The binder covers a mostly polar patch on a predicted transcriptional regulator from Faecalibacterium: a short helix with an exposed tyrosine and methionine, followed by a loop rich in charged side chains. The binder is an antibody Fv, numbered sequentially along each chain. All structures here are computer models, and every effect on binding is predicted by scoring them rather than measured.

Target sequence: MIATTRCKGGREQVREYLIEAREKAGLTQQDVANRIGISRQYYQMVETGERQKRMDLSLAGGLSVVLNIPIAEIVQRESAAQESERQEGGAHDAET

Starting design: VH: EVQLVESGGGLVKPGGSLKLSCTASGFTFSSYAMSWVRQTPEKRLEWVAFIGRRGKLKYYPDTVKGRFTISRDNAENTLYLQMSSLKSEDTAIYYCARVDDDSMDYWGLGTTLTVSS VL: DIQMTQSPSSLSASLGGRVTITCKASQDIRNILAWYQHKPGKGPRLLIHYASTLAPGIPSRFSGSGSGRDYSFSISNLEPEDVATYYCLQALDDPSFGAGTKLELK

Modelled complex:
Amino acid sequence: MIATTRCKGGREQVREYLIEAREKAGLTQQDVANRIGISRQYYQMVETGERQKRMDLSLAGGLSVVLNIPIAEIVQRESAAQESERQEGGAHDAET
Amino acid sequence: EVQLVESGGGLVKPGGSLKLSCTASGFTFSSYAMSWVRQTPEKRLEWVAFIGRRGKLKYYPDTVKGRFTISRDNAENTLYLQMSSLKSEDTAIYYCARVDDDSMDYWGLGTTLTVSS
Amino acid sequence: DIQMTQSPSSLSASLGGRVTITCKASQDIRNILAWYQHKPGKGPRLLIHYASTLAPGIPSRFSGSGSGRDYSFSISNLEPEDVATYYCLQALDDPSFGAGTKLELK
């Protein structure tokens, strides 16, 4: 369990907390996308971390409402992900 | 430095198949989504495929869906585009591009596919 | 599908001058718009992303603005190396490009 939650590649991993909240709410990706006002494909990429690498406040607020996640939790998880990404960038091997 | 090098282009008859490759260096390949974009003889740019970092999430426009397959080998830092049922309108220069959120920030030099009788 | 209407299709301008290229989207694209420079024999080069943010290493004489459906891109103090074709790209949904603007010097 713990090893799988750390996934490969550090911060640029799936936003599991969004997926879990959506499934707990009984919503499809299309349902969330409709309520936020984006395409299902875009929202799917937000969940996988391919989009919104720095989540904007408007999206965070919308997700808080739609998925019933306290905004403080979204801020905490996204801030932790930002710190992980910064640390991995600084520890990147080879002068690239 | 980020480098993307496409290869595998050539001349193919209509209905044929061809596989393109793109070798990446100078960055952590597995940390980035990738795309293929083509430039037609009319100088239009057309997106043709997207693949997520893990190789699971894949998207295509309707014009190539069912004929083109994007894939990646993160251990070999290589992106692929398998093309089949090729048509003359697939004639283009094919670029691989690194996706960084909402933009494609680095592109290769391209490889040319010509589909002709 | 989001259509991008780019104008003009070609421009001719003098060294040191200023040009402006526009892109209009068929729907609101929420500033998820990039501008690219493309020269023959090279890959496209990212100039601007998120409508107005300069990509790393891009000179400030390149600029972008706009919101909603209407976006503009400008080059000031034109230099010989600016001869190229320029494209806008929306990436709110499946990416789509404008038709391009070929820039030439007089």

Binder residues are marked heavy or light; all others belong to the target. At the start, heavy F50, L57 and Y59 cover the target helix around Q41, Q44, M45 and T48, while light I32 and L92 rest against target Y42. Along the loop, heavy R53 pairs with target E50, and heavy D100, D101 and D102 engage target R51 to K53. Each mutant is made from the working design, the best one so far.

## Mutant 1: heavy 53, light 92

With R to L at heavy position 53 and L to Y at light position 92, the mutant scores far below the working design. Heavy R53 had formed a salt bridge with target E50 and a hydrogen bond to the T48 backbone, which a leucine side chain cannot replace. Tyrosine may also crowd target Y42. The mutant cannot be placed reliably on the target, so both explanations are inferences.

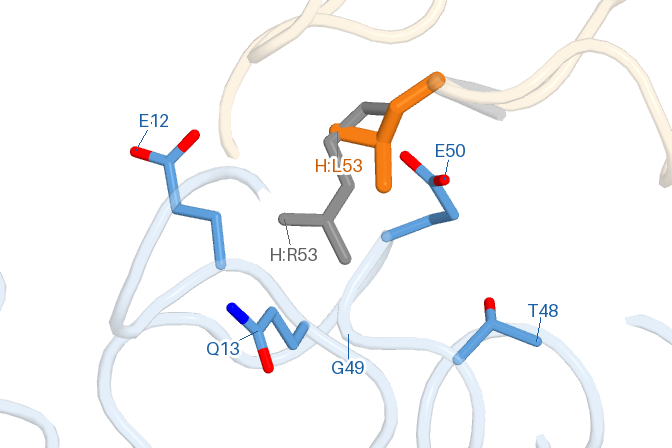
R to L at heavy position 53, overlaid on the earlier pose near target E12, T48 and E50, with the old side chain gray, the new one orange and target residues blue. Throughout, dashed lines are the polar contacts of just the one model drawn; the description keeps to bonds found in a majority of the models.

## Mutant 2: heavy 31 and 101

S to G at heavy position 31 plus D to S at heavy position 101 scores far below the working design. Heavy S31 only grazed target E12, whereas heavy D101 lay against R51 and K53 and hydrogen-bonded to the backbone of Q52 and K53. Losing that aspartate is the likelier cause, though no dependable model of the complex emerges.

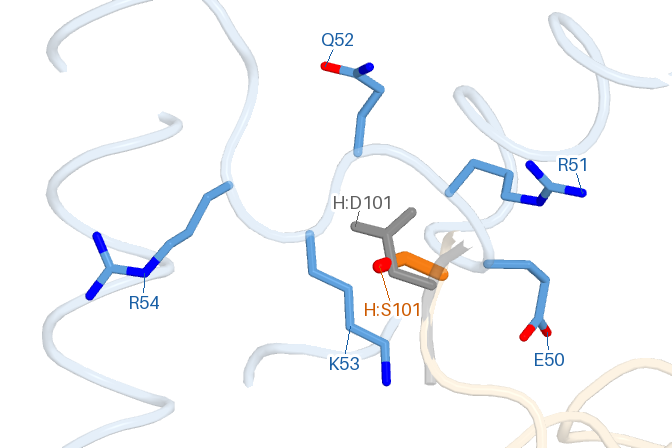
D to S at heavy position 101, overlaid on the earlier pose beside target R51, Q52 and K53.

## Mutant 3: heavy 31, 52 and 101

The heavy chain takes S to R at position 31, G to R at position 52 and D to G at position 101, and the result scores far below the working design. Its binding geometry is uncertain. Glycine removes the side chain that held the target loop, and the arginines add bulk and positive charge where small residues skimmed target E12 and E50. Any of these could contribute.

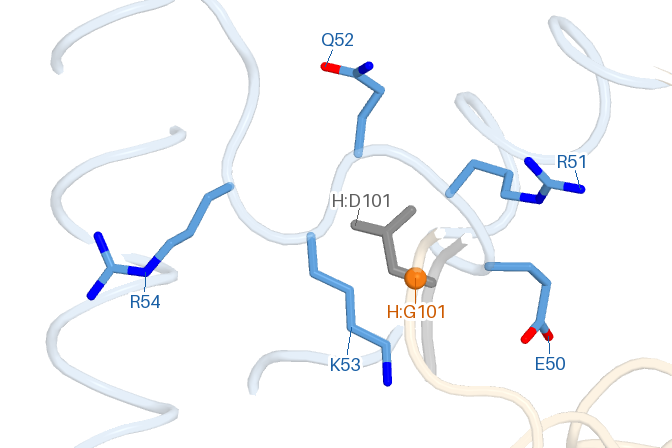
D to G at heavy position 101, superimposed on the earlier pose along target E50 to R54.

## Mutant 4: light 50 and 94

Combining Y to R at light position 50 with D to N at light position 94 gives a score above the working design. Light Y50 had no consistent partner, but arginine reaches target D56 and forms a salt bridge. Light 94 only brushes Q41 in either form. Elsewhere, heavy D102 gains a hydrogen bond to Y42 and light R30 to the I36 backbone, while some heavy-chain packing is lost. The new charge pair is a plausible cause, though it is not tested alone. Both substitutions carry forward.

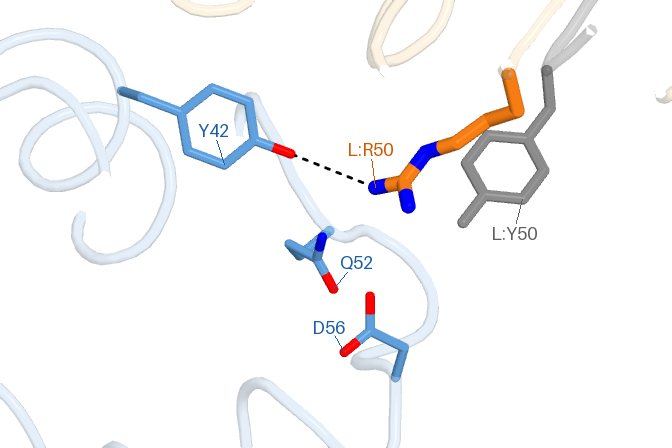
Y to R at light position 50, with target Y42, Q52 and D56.

## Mutant 5: heavy 53 and 101

R to L at heavy position 53, together with D to S at heavy position 101, scores far below the working design. Heavy R53 had bonded to target Q13, G49 and E50, and heavy D101 to the stretch from R51 to K53. The mutant has no trustworthy placement, perhaps because it gives up charges that complement both the acidic and basic parts of this loop.

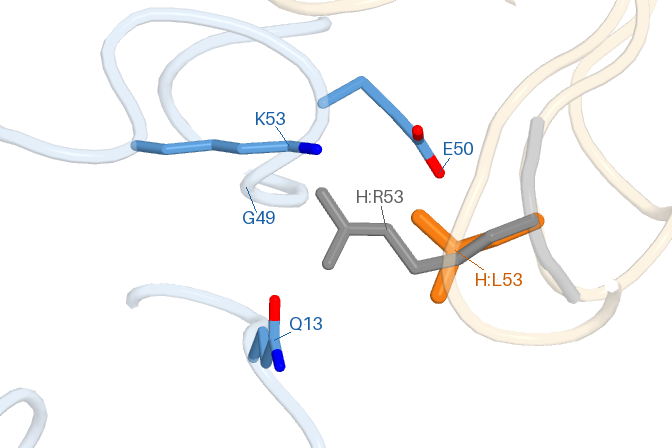
R to L at heavy position 53, laid over the earlier pose near target Q13, G49, E50 and K53.

## Mutant 6: heavy 50 and 52, light 32

This mutant carries F to L at heavy position 50, G to A at heavy position 52 and I to L at light position 32, and scores far below the working design. Heavy F50 had rested on target M45, light I32 on Y42, and heavy G52 sat close to E50. The replacements are all nonpolar, which suggests that shape matters here, but the modelled complex is too uncertain to locate a misfit.

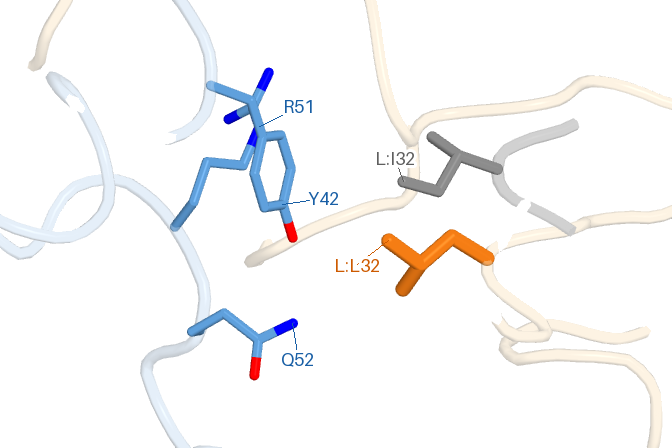
I to L at light position 32, with target Y42, R51 and Q52.

## Mutant 7: heavy 59 and 100, light 93

Y to F at heavy position 59, D to Q at heavy position 100 and D to G at light position 93 together score below the working design. Phenylalanine still covers target Q41 and M45 but lacks the hydroxyl that bonded to Q44. Neutral glutamine loses the salt bridge to K53, and glycine keeps little contact with S39. Each substitution gives something up, so their costs cannot be separated.

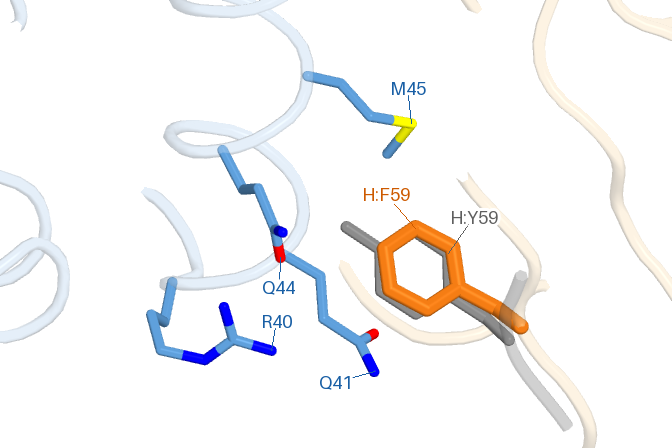
Y to F at heavy position 59, with target Q41, Q44 and M45.

## Mutant 8: heavy 57 and 101, light 92

After L to R at heavy position 57, D to L at heavy position 101 and L to F at light position 92, the score falls far below the working design. Heavy L57 had lain against target Q44 and M45, and light L92 against I38. No clear binding mode remains. Placing a charge beside methionine may be costly, as may leucine's inability to replace the bonds from heavy D101 to the target backbone.

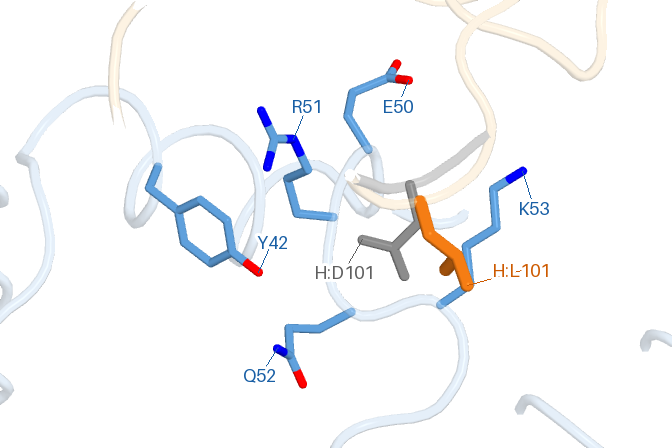
D to L at heavy position 101, overlaid on the earlier pose near target Y42, R51, Q52 and K53.

## Mutant 9: heavy 31, 50 and 52

A heavy chain with S to A at position 31, F to A at position 50 and G to P at position 52 scores far below the working design. Heavy S31 and G52 made only marginal contacts, whereas the ring of heavy F50 covered target M45. Removing the ring may leave a gap, and proline may distort the binder loop; there is no reliable structure to distinguish these.

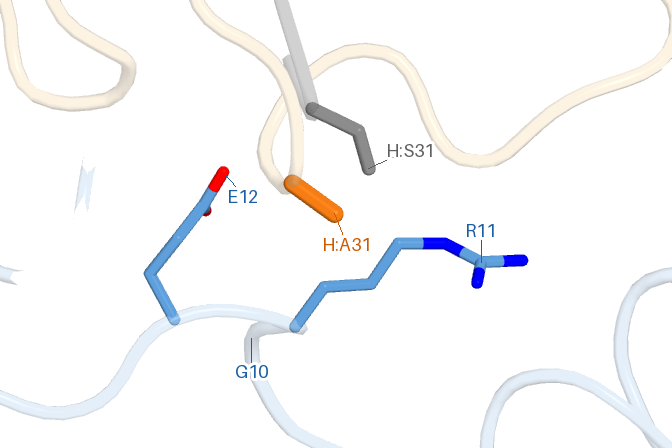
S to A at heavy position 31, with target G10, R11 and E12.

## Mutant 10: light 91

On its own, A to G at light position 91 scores below the working design. The backbone of light A91 had hydrogen-bonded to target R51. That bond disappears, as does the one from heavy D101 to the K53 backbone, although heavy S31 picks up a bond to K53. Glycine has the same backbone groups, so alanine's methyl probably helps by holding them in position.

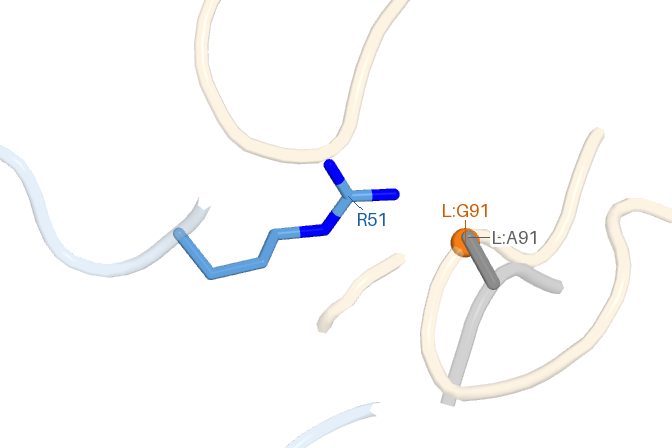
A to G at light position 91, beside target R51.

## Mutant 11: light 92

L to E at light position 92 scores above the working design. Leucine had leaned on target I38. Glutamate gives that up, keeps its own backbone bond to S39 and adds a hydrogen bond to the S39 backbone. A carboxylate plausibly suits this spot because backbone NH groups are often free near the start of a helix. Light N94 also gains a bond to Q41, while light R30 loses its bond to I36. The substitution is kept.

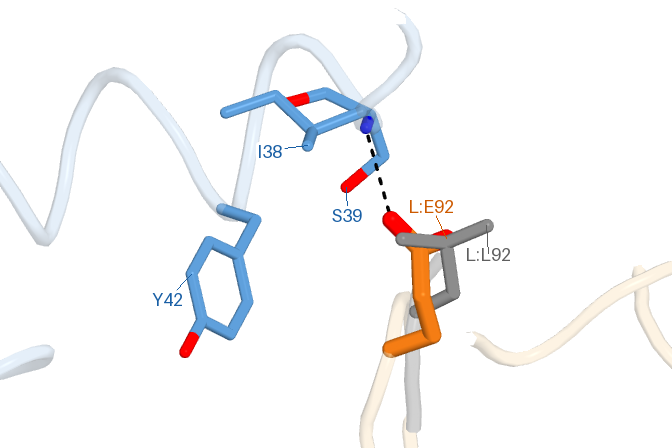
L to E at light position 92, with target I38, S39 and Y42.

## Mutant 12: light 93

With D to N at light position 93, the mutant scores about level with the working design. Aspartate sat against target S39, while asparagine only skims S39, Q41 and R51. New hydrogen bonds from light E92 to S39 and from the light N94 backbone to Q41 may offset the looser contact. The working design is unchanged.

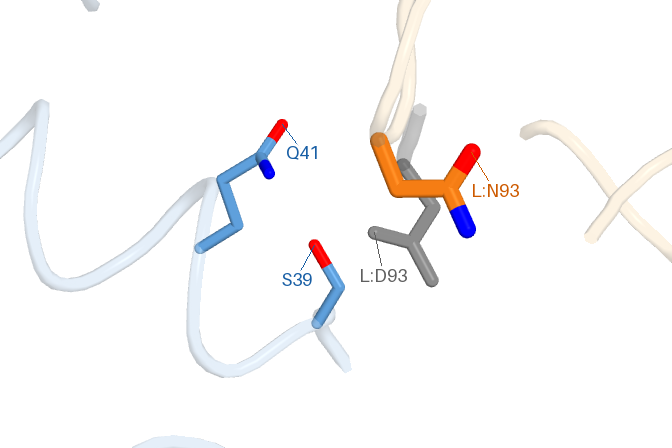
D to N at light position 93, with target S39 and Q41.

## Mutant 13: light 95

P to D at light position 95 scores much the same as the working design. Proline had no lasting contact, and aspartate comes just within reach of target R51 without forming a salt bridge. Heavy D102 gains some packing against R51, to no clear benefit. The substitution is not adopted here.

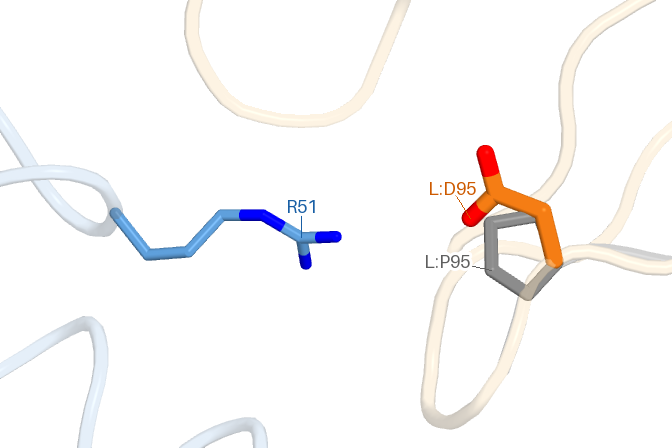
P to D at light position 95, beside target R51.

## Mutant 14: light 50 and 93

Pairing R to Y at light position 50 with D to G at light position 93 puts the score far below the working design. The side chains that paired with target D56 and rested on S39 are both gone, and the complex cannot be modelled with confidence. The starting design tolerated light Y50, so added flexibility from glycine may compound the loss of the salt bridge.

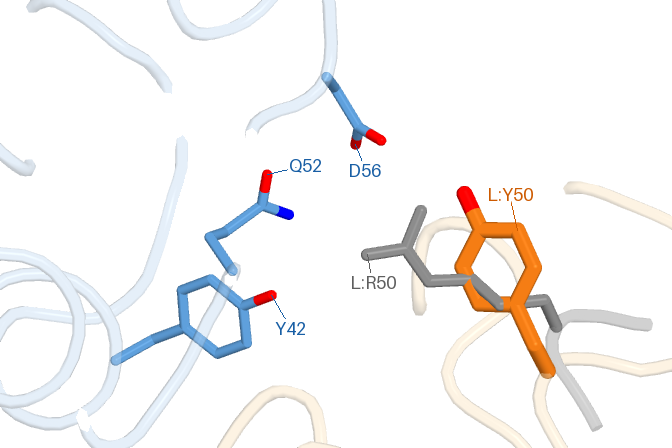
R to Y at light position 50, with target Y42, Q52 and D56.

## Mutant 15: light 30, 93 and 95

The light chain takes R to G at position 30, D to N at position 93 and P to D at position 95, and scores above the working design. Light G30 loses the arginine's contact with target I38, light N93 rests on S39, and light D95 grazes R51. Light E92 and N94 gain the same hydrogen bonds as in mutant 12, so the contacts do not readily explain the improvement. The substitutions at light 93 and 95 were each neutral alone, which points to light G30 or to the combination. All three are kept.

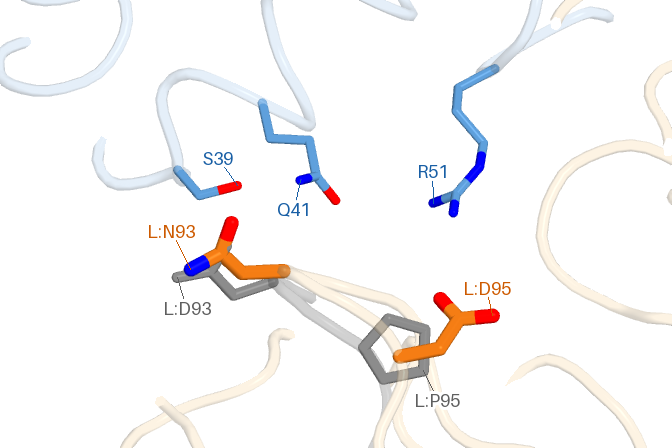
D to N at light position 93 and P to D at light position 95, with target S39, Q41 and R51.

## The resulting design

Mutant 15 is the best overall and scores far above the starting design. Its heavy chain is unchanged, and its light chain has acquired G30, R50, E92, N93, N94 and D95.

Final design: VH: EVQLVESGGGLVKPGGSLKLSCTASGFTFSSYAMSWVRQTPEKRLEWVAFIGRRGKLKYYPDTVKGRFTISRDNAENTLYLQMSSLKSEDTAIYYCARVDDDSMDYWGLGTTLTVSS VL: DIQMTQSPSSLSASLGGRVTITCKASQDIGNILAWYQHKPGKGPRLLIHRASTLAPGIPSRFSGSGSGRDYSFSISNLEPEDVATYYCLQAENNDSFGAGTKLELK

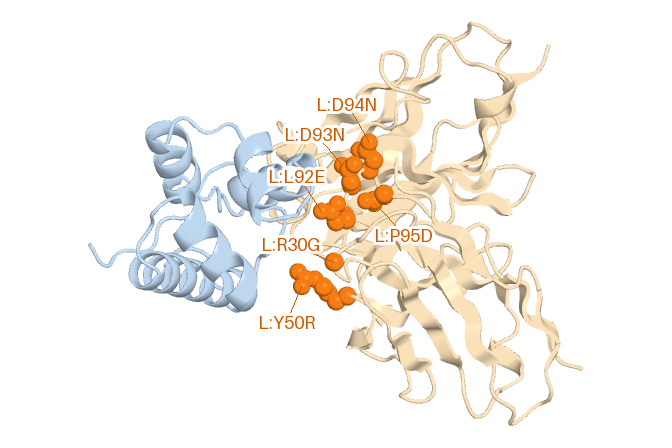
The whole final complex, with the target pale blue, the binder pale orange and side chains that differ from the start as orange spheres.

Along the target's charged loop, the predictions favor complementary charges: arginine at heavy 53 for E50, aspartate at heavy 100 for K53, and arginine at light 50 for D56. Aspartate at heavy 101 holds the backbone of Q52 and K53. On the helix, they favor closely fitting aromatic and aliphatic side chains, with heavy F50, L57 and Y59 around target M45 and light I32 against Y42. Near the start of that helix they favor hydrogen bonding, with glutamate at light 92 for target S39 and asparagine at light 94 for Q41.

The predictions argue against glycine at light 91. They also disfavor every mutant that replaces heavy F50, G52, R53 or D101, or puts glycine at light 93, although these changes are only tested alongside others. The predicted gains come from preserving the heavy-chain contacts while adding polar partners on the light chain.